Target, a RING-type domain-containing protein from Acidobacteriota: MRNTRTTRRPLLREREKQRQRTQLTGPRIRCPLCEWRPSAEDLWGCLCGHAWHTFDTGGICPSCLHQWKVTQCHSCNGWPAHSDWYEY

Starting binder, a nanobody numbered sequentially along its chain: QVQLVESGGGLVQAGGSLRLSCTASGRTLSNYAVAWFRQAPGKERDRVSAILVALGITWYHDSVKGRFTISRDNAKNTVYLQMNSLKPEDTAVYYCAAWNLPRSSRSALYDYWGQGTQVTVSS

The site spans the target's E41 to A51, largely strand, and a loop-rich stretch from C64 to W79. The binder's CDR2 gathers around target L47 and W79, CDR3 reaches target G45, Q72 and H74, and framework R47 meets target C48. All structures and binding outcomes here are computed, not measured. Every edit is to the binder, and each variant is built on and compared with the current lead, initially the starting design.

Problem: Is predicted binding preserved in the I51L/L52F/L101I variant?

Solution: No, it's reduced. In CDR2, position 51 still only grazes target L47, and F52 meets target L47 and W79 as leucine did. In CDR3, I101 keeps target G45 and adds W79. These contacts don't explain the decline.

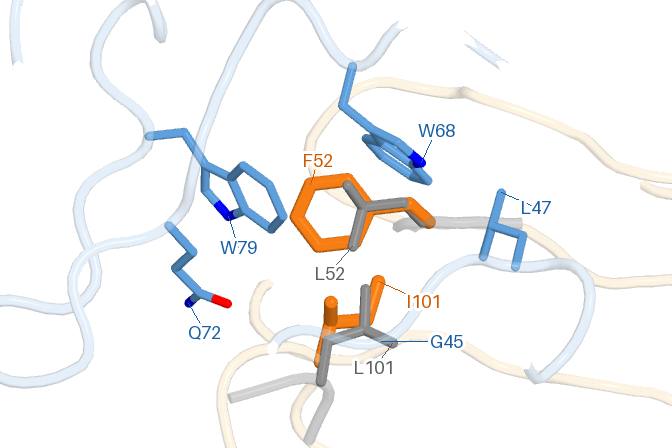
L101I and L52F near target G45, L47 and W79, with old side chains gray, new ones orange and target residues blue. Here and below, any dashes link polar atoms that lie close in one sampled model; the text follows the consensus of the predictions, so the two can differ.

Problem: Does L55W/S105V reduce the binder's predicted affinity?

Solution: Yes, it reduces it. W55 in CDR2 lies against target W79, as leucine did. In CDR3, V105 trades serine's faint touch on target L43 for contact with A51. The added hydrophobic bulk brings no benefit, for reasons the contacts leave unclear.

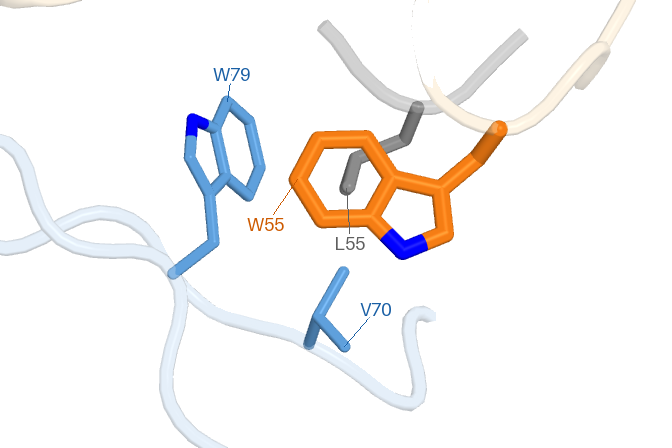
L55W beside target V70 and W79.

Problem: Is the A50F/L52S variant predicted to bind worse than the current lead?

Solution: Yes, far worse, and it cannot be placed reliably on the target. Both original CDR2 residues rest on target L47, with L52 also reaching W79. Phenylalanine may crowd a space suited to alanine, while serine gives up nonpolar surface.

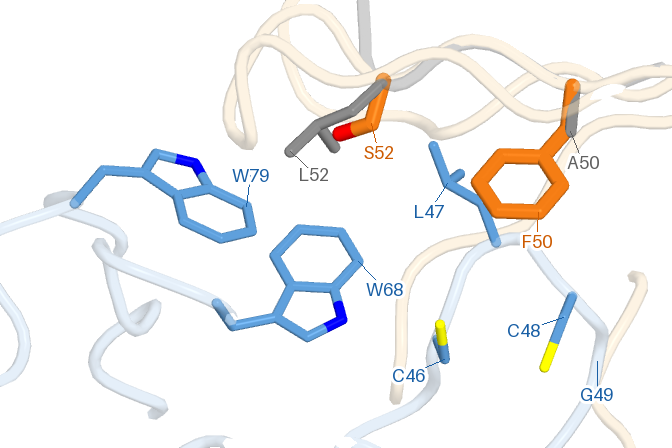
L52S and A50F, laid onto the earlier pose, near target L47, C48 and W79.

Problem: Does P102T/S104M weaken or strengthen the modelled grip?

Solution: Neither, it is essentially unchanged. In CDR3, proline lay against target Q72 and H74; threonine hydrogen-bonds to Q72 and touches N77 but leaves H74. M104 meets target L43, W44 and G45, where serine had no lasting partner. Gains and losses may cancel, and the current lead stays.

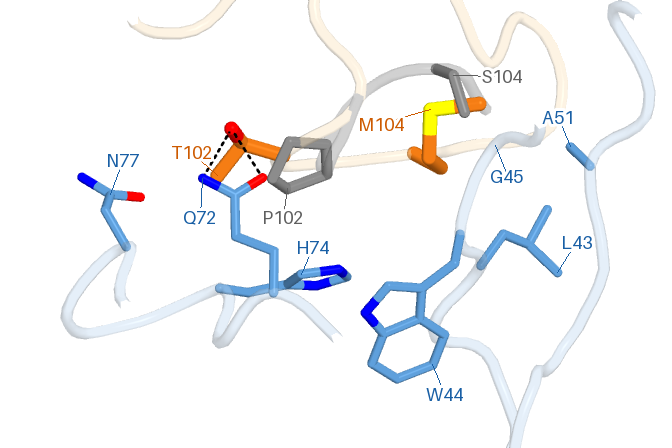
P102T and S104M among target L43, W44, Q72 and H74.

Problem: Does A33L/L55I/L101V render the binder less effective in the model?

Solution: Yes, much less, with no dependable binding pose. A33 in CDR1 only skimmed target L47, while binder L55 and L101 met target W79 and G45. All three replacements are hydrophobic, so shape may be the trouble: leucine is larger than alanine, and isoleucine and valine branch close to the backbone.

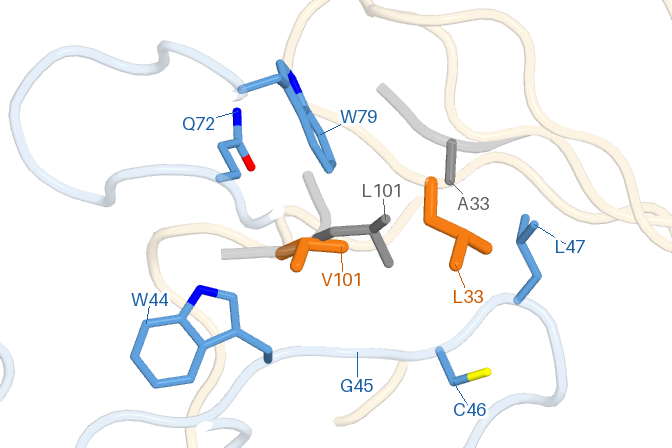
L101V and A33L near target G45, L47 and W79.

Problem: What is the expected binding outcome of L52I/L55F/P102S?

Solution: Probably greatly diminished binding, and the complex cannot be modelled with confidence. The edits reshape both binder leucines on target W79 and replace the proline beside target Q72 and H74. Serine could loosen CDR3, but its effect cannot be separated from the others.

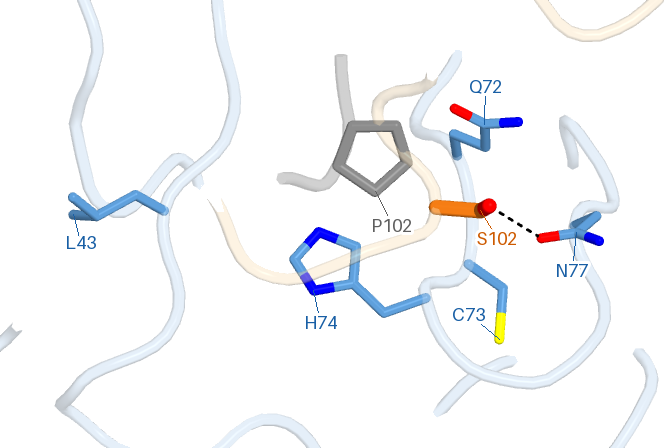
P102S near target Q72 and H74.

Problem: Is predicted binding preserved in the S30N/N100T/P102L variant?

Solution: Preserved and improved, making this the current lead. Positions 30 in CDR1 and 100 in CDR3 have no lasting target contact before or after. L102 keeps proline's partners, target Q72 and H74.

Nearby, binder L101 and S105 gain backbone hydrogen bonds to target G45 and E41, and binder R103 settles against target L43, although binder I57 leaves target W68. Replacing the rigid proline may let CDR3 align with the target strand, but the three edits share the credit.

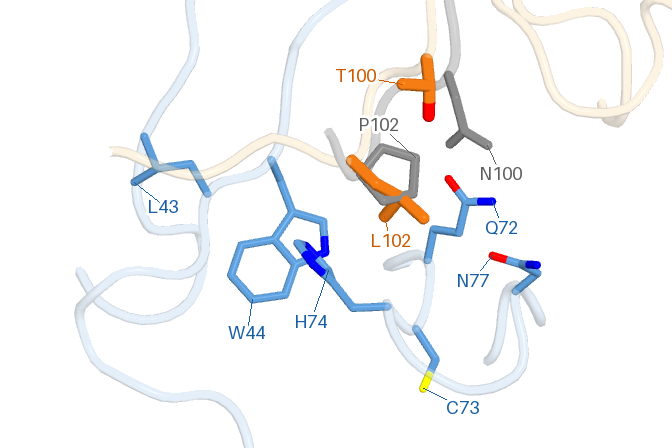
P102L and N100T near target L43, Q72 and H74.

Problem: Does A33I/T58I reduce the binder's predicted affinity?

Solution: Yes, it reduces it. I33 presses on target C46 and L47, and position 58 in CDR2 loses its faint touch on L47. Binder W99 and L101 gain contacts, but binder L52 leaves target L47 and binder W59 leaves target C48. Extra bulk at 33 may displace CDR2.

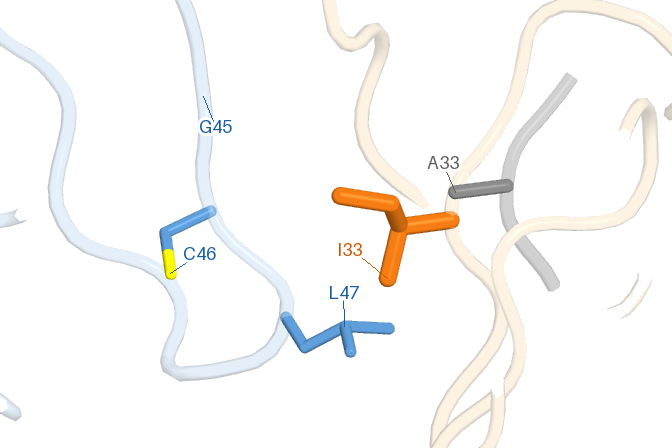
A33I beside target G45, C46 and L47.

Problem: Is the A33Q/I51V variant predicted to bind worse than the current lead?

Solution: Yes, far worse. Q33 reaches target L47 more fully than alanine, while position 51 still just brushes it. The binder shifts: its L52 loses target L47 and W68, and its R106 loses a salt bridge to target E41. Again, a larger residue at 33 may be hard to accommodate.

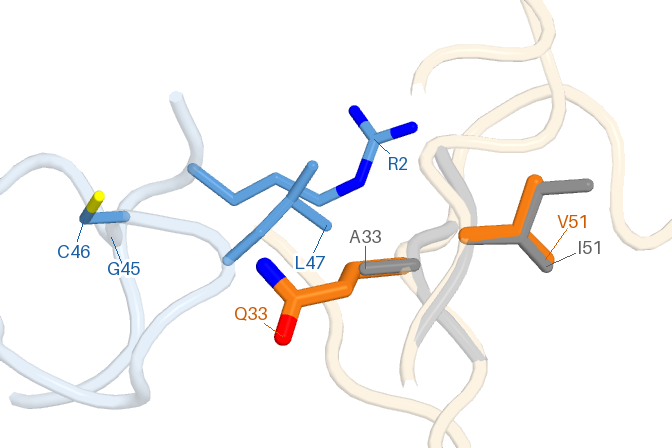
A33Q and I51V near target C46 and L47, with the old binder laid onto the new pose.

Problem: Does L55R/L102Q/R106K weaken or strengthen the modelled grip?

Solution: It weakens it greatly. R55 leaves target W79 and merely grazes V70. Q102 keeps target H74 but loses Q72. K106, though still positive, drops arginine's salt bridge to target E41, and binder S105 loses its backbone bond there. New contacts from binder W99 and L101 apparently cannot compensate.

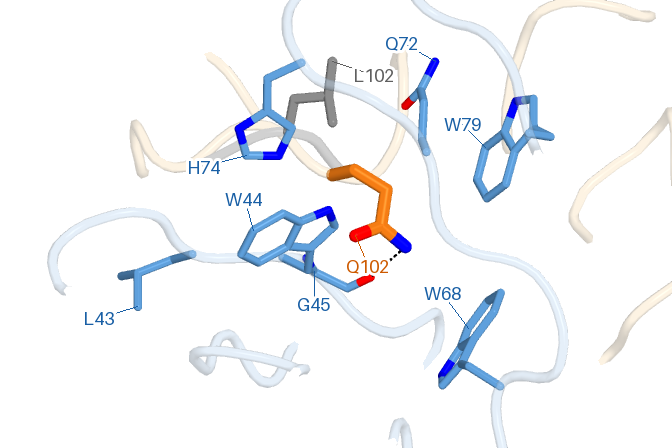
L102Q near target Q72 and H74.

Problem: Does A33D/R103S render the binder less effective in the model?

Solution: Yes, much less. D33 puts a charge near hydrophobic target L47, still hardly touching it. R103 had a backbone bond to target L43 and lay against L43 and A51; serine only skims target H74. The pose moves, and the backbone bonds to target G45 and E41 also go. Either edit could be unseating CDR3.

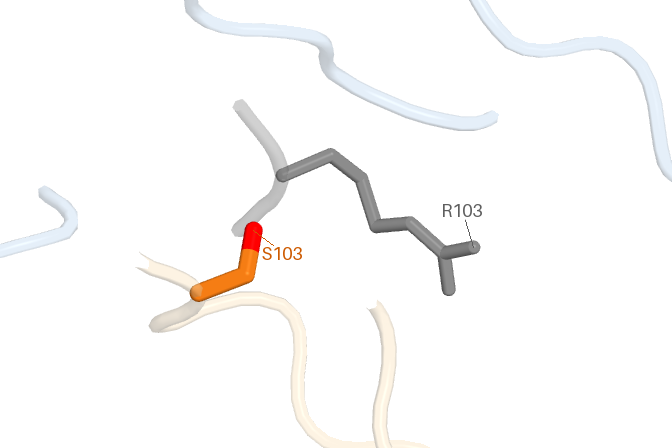
R103S, with the old binder laid onto the new pose and no target residue close enough to draw.

Problem: What is the expected binding outcome of L52F/L55W?

Solution: Probably diminished binding. F52 keeps target L47 and W79 but loses W68, and W55 moves from target W79 to V70. CDR3 gains some nonpolar contacts but loses its backbone bond and salt bridge to target E41. Both aromatics also appeared in earlier weaker variants, suggesting that leucine fits better.

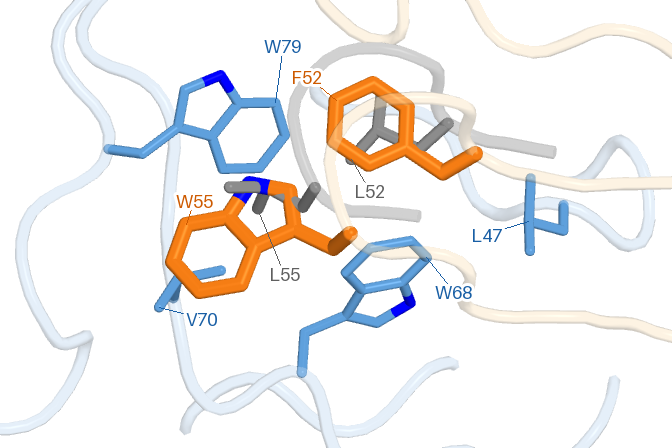
L52F and L55W among target L47, W68, V70 and W79.

Problem: Is predicted binding preserved in the T100F/L102P variant?

Solution: No, it's reduced. Position 100 still has no lasting target partner. The restored proline only brushes target L43 and H74, where leucine sat against Q72 and H74. Binder L101 swaps side-chain contact with target G45 for W79, and binder R103 and L52 also lose contacts. This fits a preference for leucine at 102, though F100 may contribute.

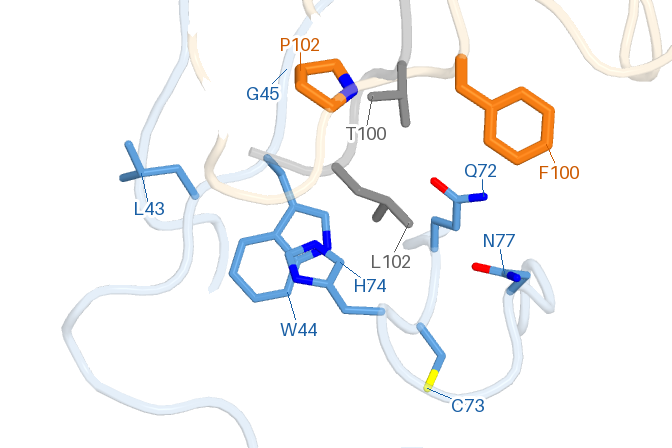
L102P and T100F near target L43, Q72 and H74.

Problem: Does A54I/S104T reduce the binder's predicted affinity?

Solution: No, it raises it, and both edits join the current lead. In CDR2, I54 rests against target W79, which alanine scarcely reached. T104 grazes target L43, whereas serine grazed both L43 and E41. Fuller nonpolar cover of the tryptophan plausibly outweighs the loss of binder R106's salt bridge, though neither edit is tested alone.

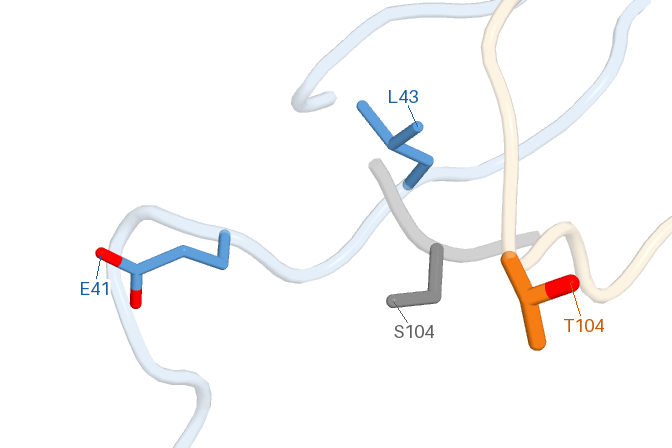
S104T beside target E41 and L43.

Problem: Is the S107T/D111Y variant predicted to bind worse than the current lead?

Solution: No, it's better, and both edits are kept. Neither CDR3 position has steady target contact before or after. Binder R47 gains a hydrogen bond to the backbone of target L47, and binder R106 regains its salt bridge to target E41, while binder R103 loses side-chain contact with target L43. The benefit is presumably indirect, perhaps through loop shape.

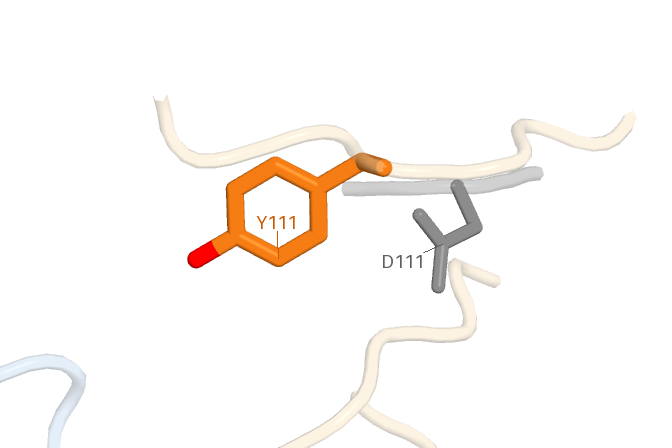
D111Y, with no target residue close enough to draw.

Problem: Does T58S/W59E/L102M weaken or strengthen the modelled grip?

Solution: It weakens it. Position 58 still skims target L47, and M102 keeps leucine's partners, target Q72 and H74. E59 touches target L47 but loses tryptophan's contact with C48, and binder L52 and I57 both leave target L47. Replacing a broad ring with a charge probably disrupts this hydrophobic cluster.

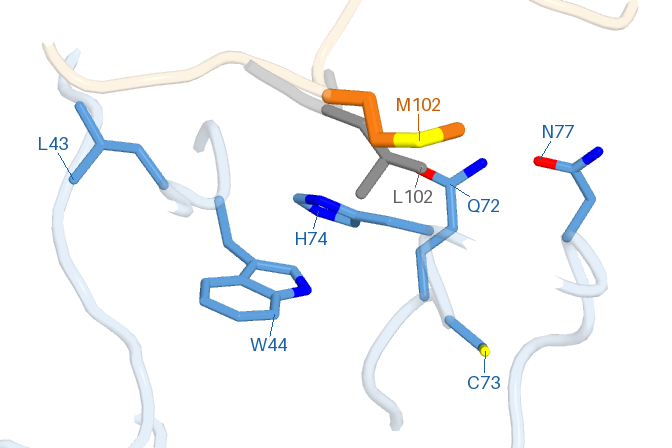
L102M near target Q72 and H74.

The best design overall carries S30N/A54I/N100T/P102L/S104T/S107T/D111Y. It is predicted to bind far better than the start, with a confidently modelled interface.

Final sequence: QVQLVESGGGLVQAGGSLRLSCTASGRTLNNYAVAWFRQAPGKERDRVSAILVILGITWYHDSVKGRFTISRDNAKNTVYLQMNSLKPEDTAVYYCAAWTLLRTSRTALYYYWGQGTQVTVSS

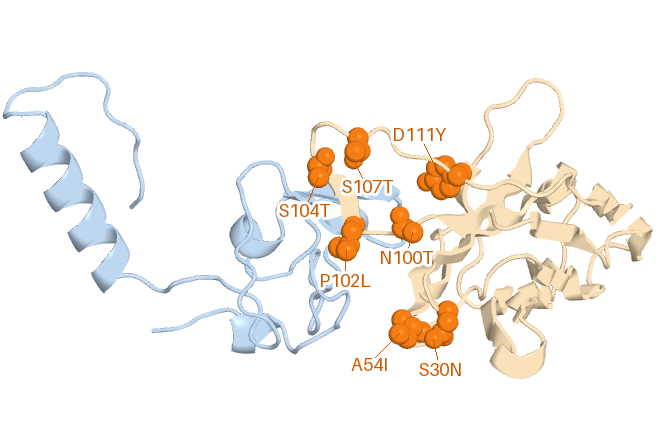
The final complex, with the target pale blue, the binder pale orange and side chains that differ from the start as orange spheres.

The predictions favor close-fitting hydrophobic cover of target L47, supplied by binder A50, L52, I57, W59 and W99. For target W79 they favor aliphatic side chains: leucine at binder 52 and 55, and isoleucine at 54. Binder R47 adds hydrogen bonds to the backbone of target L47 and C48.

In CDR3, they favor backbone pairing of binder L101, R103 and S105 with target G45, L43 and E41. Leucine suits binder 102 against target Q72 and H74, and arginine at binder 106 offers E41 a salt bridge, helpful perhaps but not essential.

They disfavor anything tried in place of alanine at binder 33, aromatics at 50, 52 or 55, charges at 55 or 59, and serine at 103. Since edits always came in groups, these preferences are inferences. Added contacts alone do not ensure better predicted binding; the CDR2 cluster and the CDR3 backbone pairing seem to matter together.